How does a binder grip a surface that mixes greasy side chains, negative charges and exposed backbone? Covering the nonpolar parts releases water, but any polar group buried along the way needs a new partner. This site on an RNA-binding protein from Pedobacter frigoris poses that problem across a helix, a loop and a strand.

Target sequence: MVKLHVVGFPSHFGEIELLELFSLYVIVDDLYFVTDRNTGLKLGYAFVGLKDEIAADRAIANINGSMIGRNKLKVSLAITRSSK

Starting minibinder: MSEEEIEEEFLEEFREELREVIKEAIKRGVKEEEVRRIAKIFYRNYKNLFKLYARRFGDKFDEKEREEKLKEFAEKILARFIKLLRKFVARKAR

The two are predicted to dock like this:
């Protein structure tokens, strides 16, 4: 599994809105928003898990730099250790 | 209703809508194969996110409330997928 780091989406985005961004291009195996431990509020970035680097490259090529209103999406490979 | 029944109930409507979108795509010169490939991605993404939601809700809500949330999720995501697919067909048509 390859993880993508996603930032720049509007603050009101939920899982459905984020999933929709990827659904023309790739199967999403995992998806979660980063939240503040103390407040539980979303910090404005998310991780998206994809099957392999081919899926990751396709997603980045089609989505990175896209505009949602005034918001510019940034989608890049996340280098993370094994998550549990 | 079981999780499987909820999942399948909305998929029947999705399949009917997909059939109409495929007919429209063929009419407009968009390859049926391309539309079906995207629909397969939608099916998998729906199932993956449905499992994720079901898991997140299972410990925090009673059975009735969990069922209501899963129905709401299923209806929303599948309706959005059909809308997205229709936009794709419209953009590809020449």
């Amino acid at each position: 599994m390859v993880k993508l780091h996603v930032v720049g989406f509007p603050s009101h985005f939920g899982e459905i809105e984020l999933l929709e961004l990827f659904s023309l291009y790739v199967i999403v195996d995992d998806l979660y928003f980063v939240t503040d431990r103390n407040t539980g509020l979303k910090l404005g970035y998310a991780f998206v898990g994809l099957k392999d680097e081919i899926a990751a490259d396709r997603a980045i090529a089609n989505i990175n730099g896209s505009m949602i209103g005034r918001n510019k999406l940034k989608v890049s490979l996340a280098i993370t250790r094994s998550s549990k | 209703m079981s999780e499987e029944e909820i999942e399948e109930e909305f998929l029947e409507e999705f399949r009917e809508e997909l059939r109409e979108v495929i007919k429209e795509a063929i009419k407009r010169g968009v390859k049926e194969e391309e539309v079906r490939r995207i629909a397969k991605i939608f099916y998998r993404n729906y199932k993956n996110l449905f499992k994720l939601y079901a898991r997140r809700f299972g410990d925090k809500f009673d059975e009735k409330e969990r069922e209501e949330k899963l129905k709401e999720f299923a209806e929303k995501i599948l309706a959005r997928f059909i809308k997205l697919l229709r936009k794709f067909v419209a953009r590809k048509a020449r």

The binder uses its second and third helices. Its Asn45 hydrogen-bonds to target Ser23 and the backbone of target Val26 and Val28. Nonpolar side chains cover target Ile16, Leu19, Leu24 and Ile27, while arginines pair with target Glu15, Glu17 and Glu20.

All structures and binding effects here are predicted, not measured. Each design is built on, and compared with, the best so far, called the template.

## Design 1

With Asn48 to Leu and Leu52 to Met, both in helix 2, predicted binding is stronger than at the start. Leu48 trades a hydrogen bond to the target Val28 backbone for packing against target Val28 and Asp29. Position 52, which only grazed target Leu31, now rests against target Glu15. The added packing may outweigh the lost bond, though neither change is tested alone. This becomes the template.

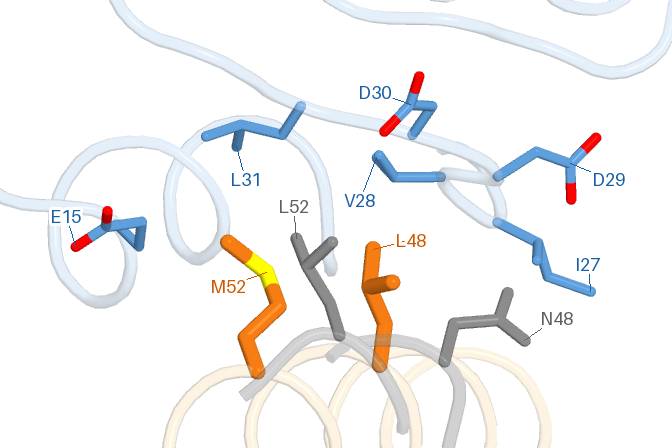
Asn48 to Leu and Leu52 to Met, with old side chains gray, new ones orange, and target residues, including Glu15, Val28 and Asp29, blue. These views use one predicted model apiece and draw its polar contacts as dashes; the description keeps to bonds found in a majority of the models.

## Design 2

Ile38 to Tyr with Phe81 to Thr is predicted to be very harmful. Tyr38 still meets target Leu24, but Thr81 loses a faint contact with target Ser23. Removing the ring may also loosen the binder's own packing.

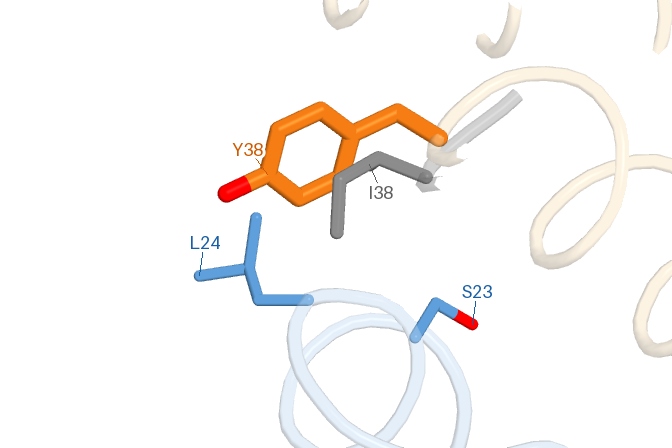
Ile38 to Tyr beside target Ser23 and Leu24.

## Design 3

With Arg80 to Lys and Leu84 to Lys, in helix 3, computed affinity is roughly maintained. Position 80 loses its salt bridge to target Glu20, while Lys84 lies against that glutamate and adds target Leu24. Loss and gain may cancel, and the template stays.

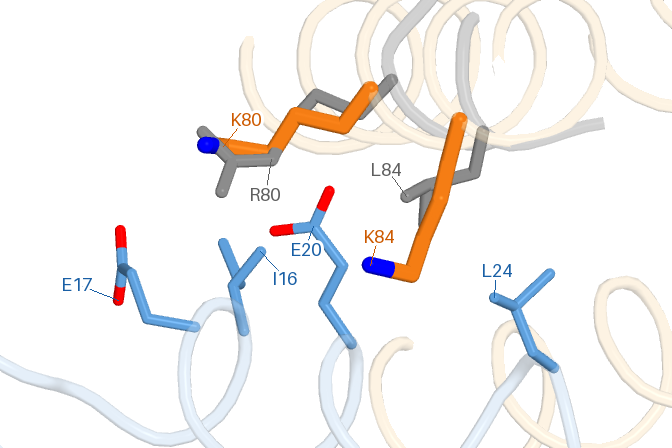
Arg80 to Lys and Leu84 to Lys near target Ile16, Glu20 and Leu24.

## Design 4

For Ile38 to Val, Asn45 to Arg and Arg56 to Leu, modelled binding deteriorates sharply. The binder sits differently: Val38 leaves target Leu24, Arg45 lacks asparagine's hydrogen bonds, and Leu56 cannot form a salt bridge with target Glu15. Those polar links plausibly set the binder's orientation.

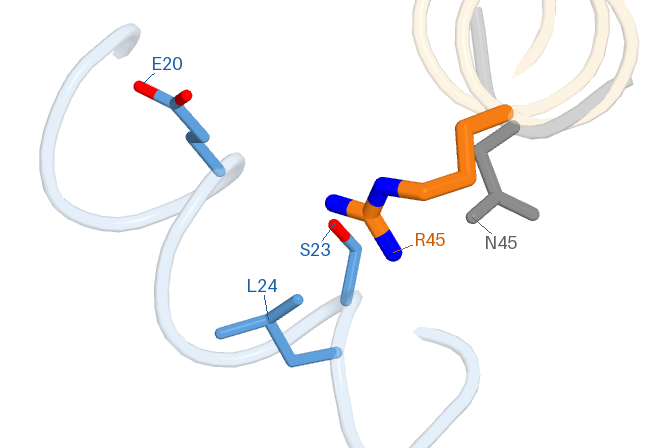
Asn45 to Arg near target Ser23 and Leu24, with the old binder laid onto the new pose.

## Design 5

With Phe42 to Thr, Asn45 to Glu and Arg80 to Asn, predicted binding is far weaker than the template's. No reliable complex emerges. Glutamate cannot donate hydrogen bonds as Asn45 does, and the shorter residues probably sacrifice packing on target Leu24 and pairing with target Glu20.

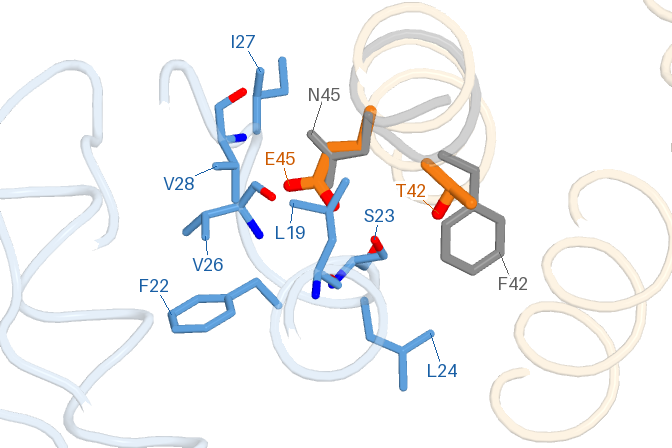
Asn45 to Glu and Phe42 to Thr, laid onto the template's pose near target Ser23, Val26 and Val28.

## Design 6

Together, Arg44 to Tyr, Leu49 to Phe and Leu84 to Lys are predicted to be harmful. Tyr44 keeps target Ile27, Lys84 bonds to the target Glu20 backbone, and Phe49 shifts from target Glu15 toward Glu20 and Ser23. Meanwhile, binder Phe42 loses its packing and Tyr53 its hydrogen bond to target Glu15, suggesting that added bulk displaces neighbours.

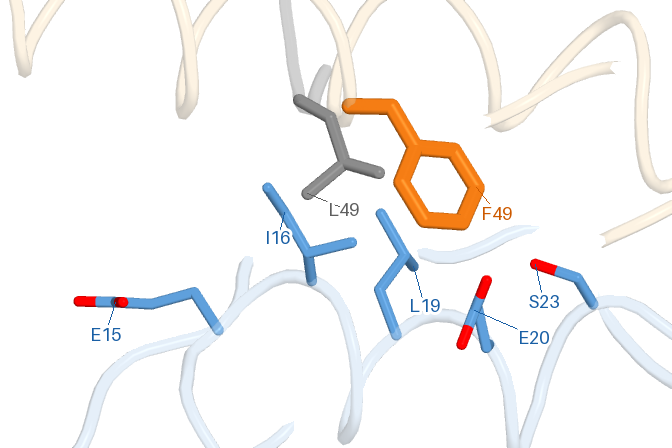
Leu49 to Phe among target Ile16, Leu19, Glu20 and Ser23.

## Design 7

With Phe42 to Tyr and Arg44 to Asp, computed affinity falls steeply. The binder's placement becomes uncertain. A hydroxyl may fit poorly where Phe42 meets target Ser23 and Leu24, and aspartate offers target Ile27 little nonpolar surface.

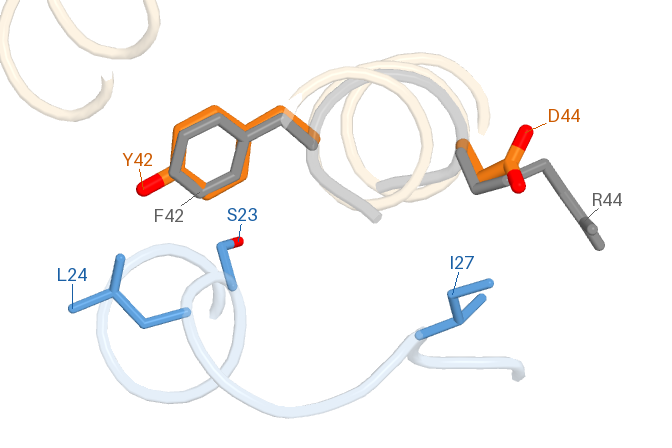
Phe42 to Tyr and Arg44 to Asp beside target Ser23, Leu24 and Ile27.

## Design 8

For Leu48 to Lys, Ile77 to Met and Arg80 to Thr, binding is expected to deteriorate greatly. In the template, Leu48 covers target Val28 and Asp29, and the other two meet target Ile16. Threonine cannot keep the salt bridge to target Glu20, but without a trustworthy structure the cause stays open.

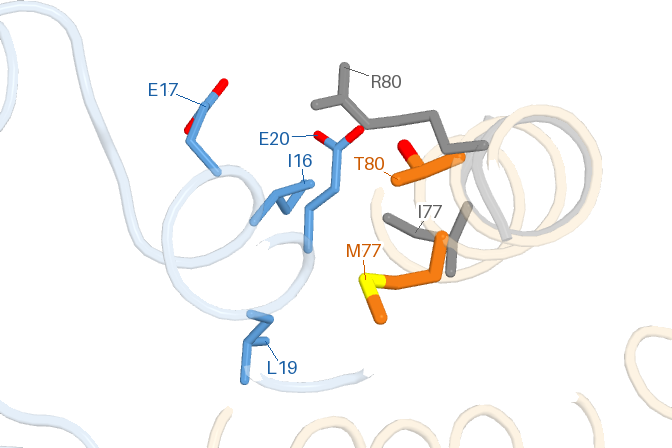
Arg80 to Thr and Ile77 to Met near target Ile16 and Glu20.

## Design 9

With Ile77 to Leu and Arg80 to Lys, predicted binding is weaker than the template's. Both still touch target Ile16, and the salt bridge to target Glu20 survives, so the contacts do not explain the drop.

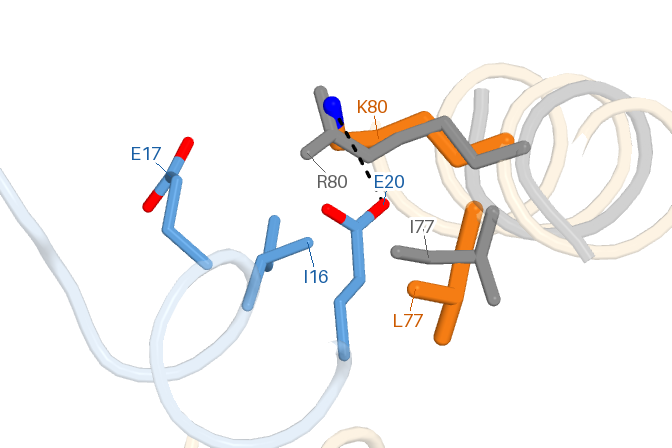
Arg80 to Lys and Ile77 to Leu near target Ile16 and Glu20.

## Design 10

Arg80 to Tyr with Phe81 to Tyr is modelled as severely damaging. No dependable arrangement is found. Tyr80 removes the charge facing target Glu20, and Tyr81 may bury an unpartnered hydroxyl near target Ser23.

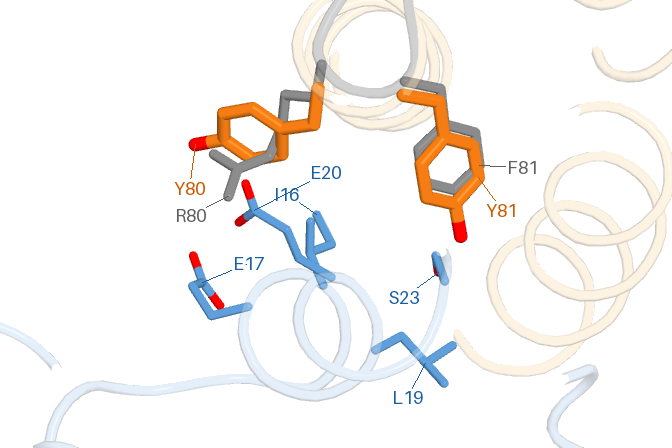
Arg80 to Tyr and Phe81 to Tyr near target Ile16, Glu20 and Ser23.

## Design 11

With Ile41 to Trp, Arg80 to Tyr and Phe81 to Ser, predicted affinity decreases greatly. The complex is again unresolved. Tryptophan may crowd target Ser23, Val26 and Ile27, where isoleucine fits, while helix 3 gives up a charge and a nonpolar ring.

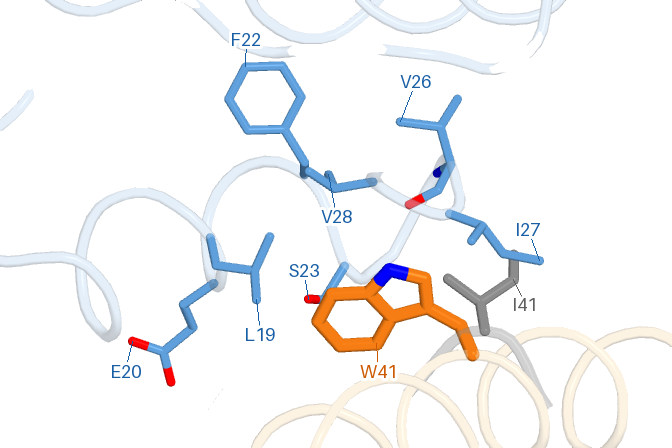
Ile41 to Trp, laid onto the template's pose near target Ser23, Val26 and Ile27.

## Design 12

For Leu49 to Lys, Phe88 to Arg and Arg91 to Lys, computed binding worsens drastically. The binder cannot be placed reliably. Positions 88 and 91 only brush target Leu24 in the template, so a likelier cause is the charge at 49, where leucine covers target Ile16 and Leu19.

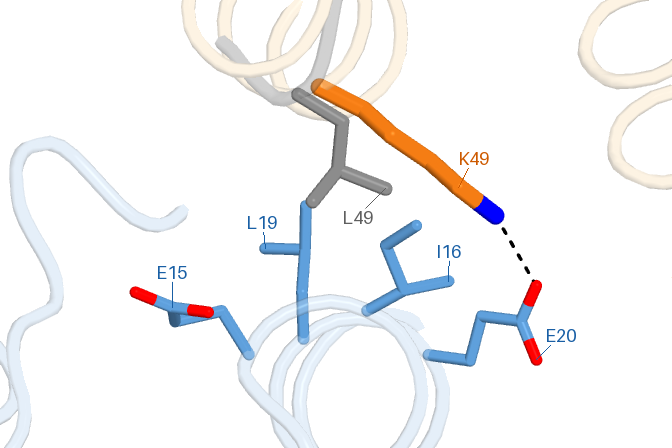
Leu49 to Lys among target Glu15, Ile16 and Leu19.

## Design 13

With Leu48 to Asn, Arg56 to Asn and Glu68 to Arg, modelled binding is weaker than the template's. Asn48 regains its bond to the target Val28 backbone, and position 68 stays off the interface. Target Glu15, however, loses binder Met52, Tyr53 and Arg56 as partners, a plausible cost.

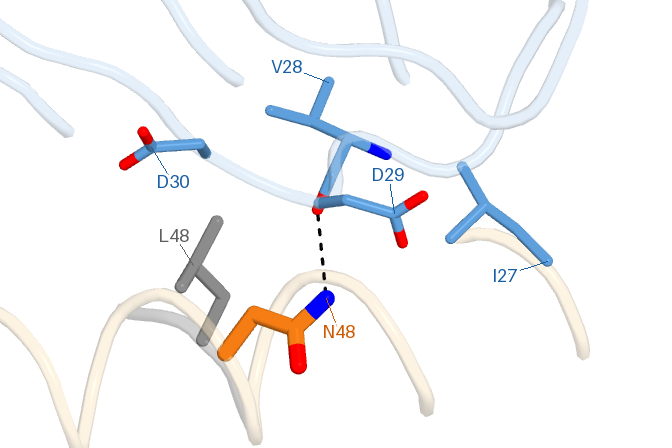
Leu48 to Asn beside target Val28 and Asp29.

## Design 14

Together, Phe42 to Met, Arg44 to Glu and Leu84 to Lys are predicted to be highly beneficial. Met42 keeps target Ser23 but releases target Leu24, which Lys84 picks up. Glu44 still lies on target Ile27 despite the reversed charge. Binder Leu48 gains target Leu19, and binder Phe81 settles against target Glu20 and Ser23.

Flexible methionine may let the helices seat more closely, but the credit belongs to the set; Lys84 brings no net gain in designs 3 and 6. This becomes the template.

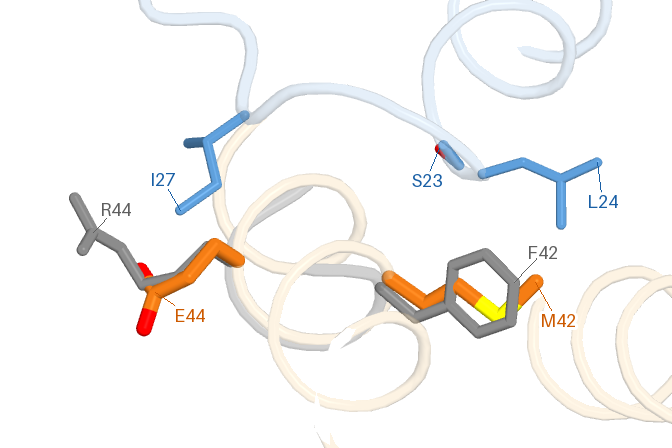
Phe42 to Met and Arg44 to Glu beside target Ser23, Leu24 and Ile27.

## Design 15

With Leu48 to Asn and Lys76 to Arg, computed affinity decreases. Arg76 adds a salt bridge to target Glu17, but Asn48 exchanges packing on target Leu19 and Val28 for a backbone hydrogen bond, and binder Met52 leaves target Glu15. The polar gains apparently do not repay the lost packing.

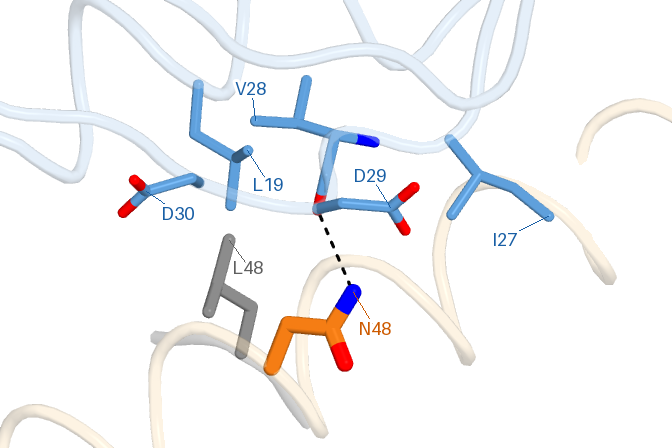
Leu48 to Asn near target Leu19 and Val28.

## Design 16

For binder Glu20 to Arg, Arg37 to Glu and Leu48 to Asn, binding is expected to deteriorate. The first two have no stable target contact before or after. Asn48 repeats its trade and Met52 again leaves target Glu15, strengthening the case for leucine at 48.

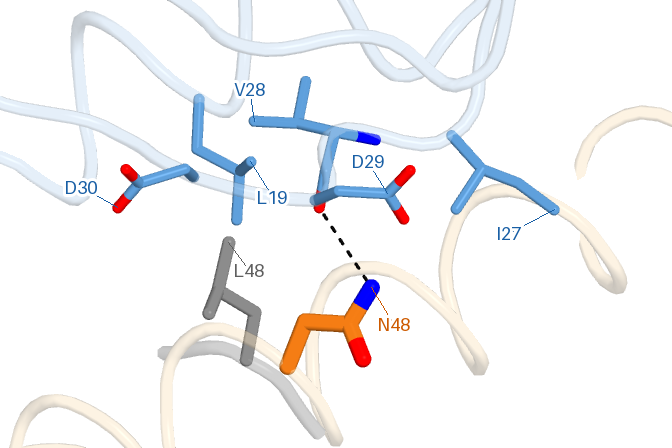
Leu48 to Asn with target Leu19, Val28 and Asp29.

## Design 17

With Met42 to His, Asn45 to Tyr and Ile77 to Met, predicted binding is far weaker than the template's. No convincing complex forms. Packing on target Ser23 and Ile16 may suffer, and tyrosine is probably too large to reproduce asparagine's bonds to the target loop.

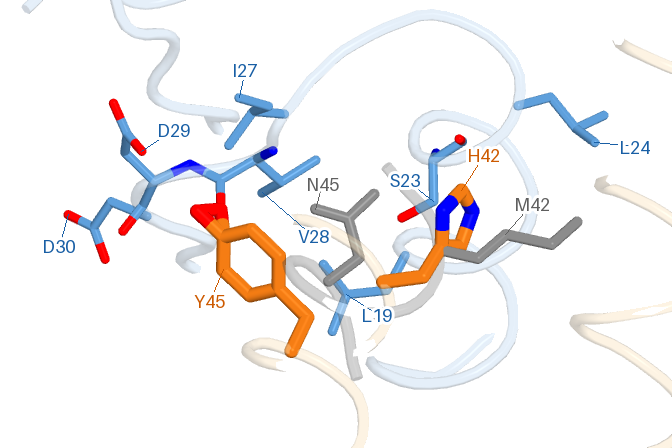
Asn45 to Tyr and Met42 to His near target Ser23, Ile27 and Val28.

## Design 18

Together, Ile41 to Val, Met42 to Leu and Leu48 to Phe are predicted to be harmful. Leu42 adds target Leu24, and Phe48 spreads along the target strand from Asp29 to Leu31. Yet target Ser23 loses its packing with position 41 and its hydrogen bond with Asn45, so broader coverage may come at the expense of central fit.

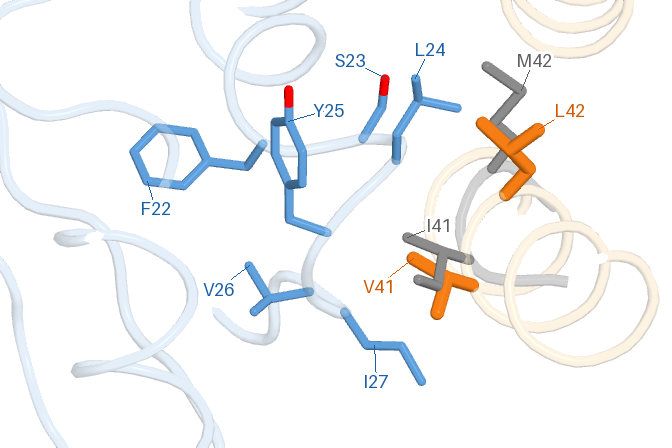
Ile41 to Val and Met42 to Leu near target Ser23, Leu24 and Val26.

## What this target wants

Design 14 is the best overall, with predicted binding far stronger than at the start. It carries Phe42 to Met, Arg44 to Glu, Asn48 to Leu, Leu52 to Met and Leu84 to Lys.

Final sequence: MSEEEIEEEFLEEFREELREVIKEAIKRGVKEEEVRRIAKIMYENYKLLFKMYARRFGDKFDEKEREEKLKEFAEKILARFIKKLRKFVARKAR

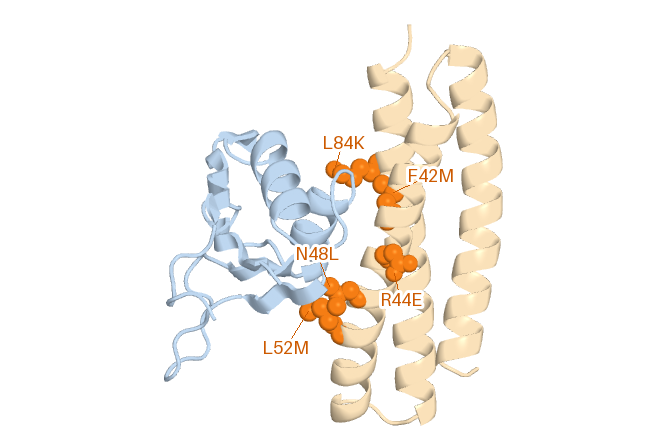
The final complex, with the target pale blue, the binder pale orange and side chains that differ from the start as orange spheres.

The predictions favor a compact polar anchor, Asn45, bonded to target Ser23 and the loop backbone. Around it they favor medium-sized nonpolar side chains: Ile41 and Met42 near target Ser23, Leu48 and Leu49 over target Leu19, and Ile77 on target Ile16. Target Glu15 is best met by Met52, Tyr53 and Arg56, and target Glu20 by Arg80 and the ring of Phe81. Long charged residues such as Glu44 and Lys84 can lend their carbon chains to packing.

Designs fare worse in the predictions when they replace Asn45, Arg56 or Phe81, remove the positive charge at 80, put a polar residue at 42 or a charge at 49, or add rings at 41, 48 or 49. Because these changes come in combinations, each warning is an inference, but together they favor preserving the central fit over simply adding contacts.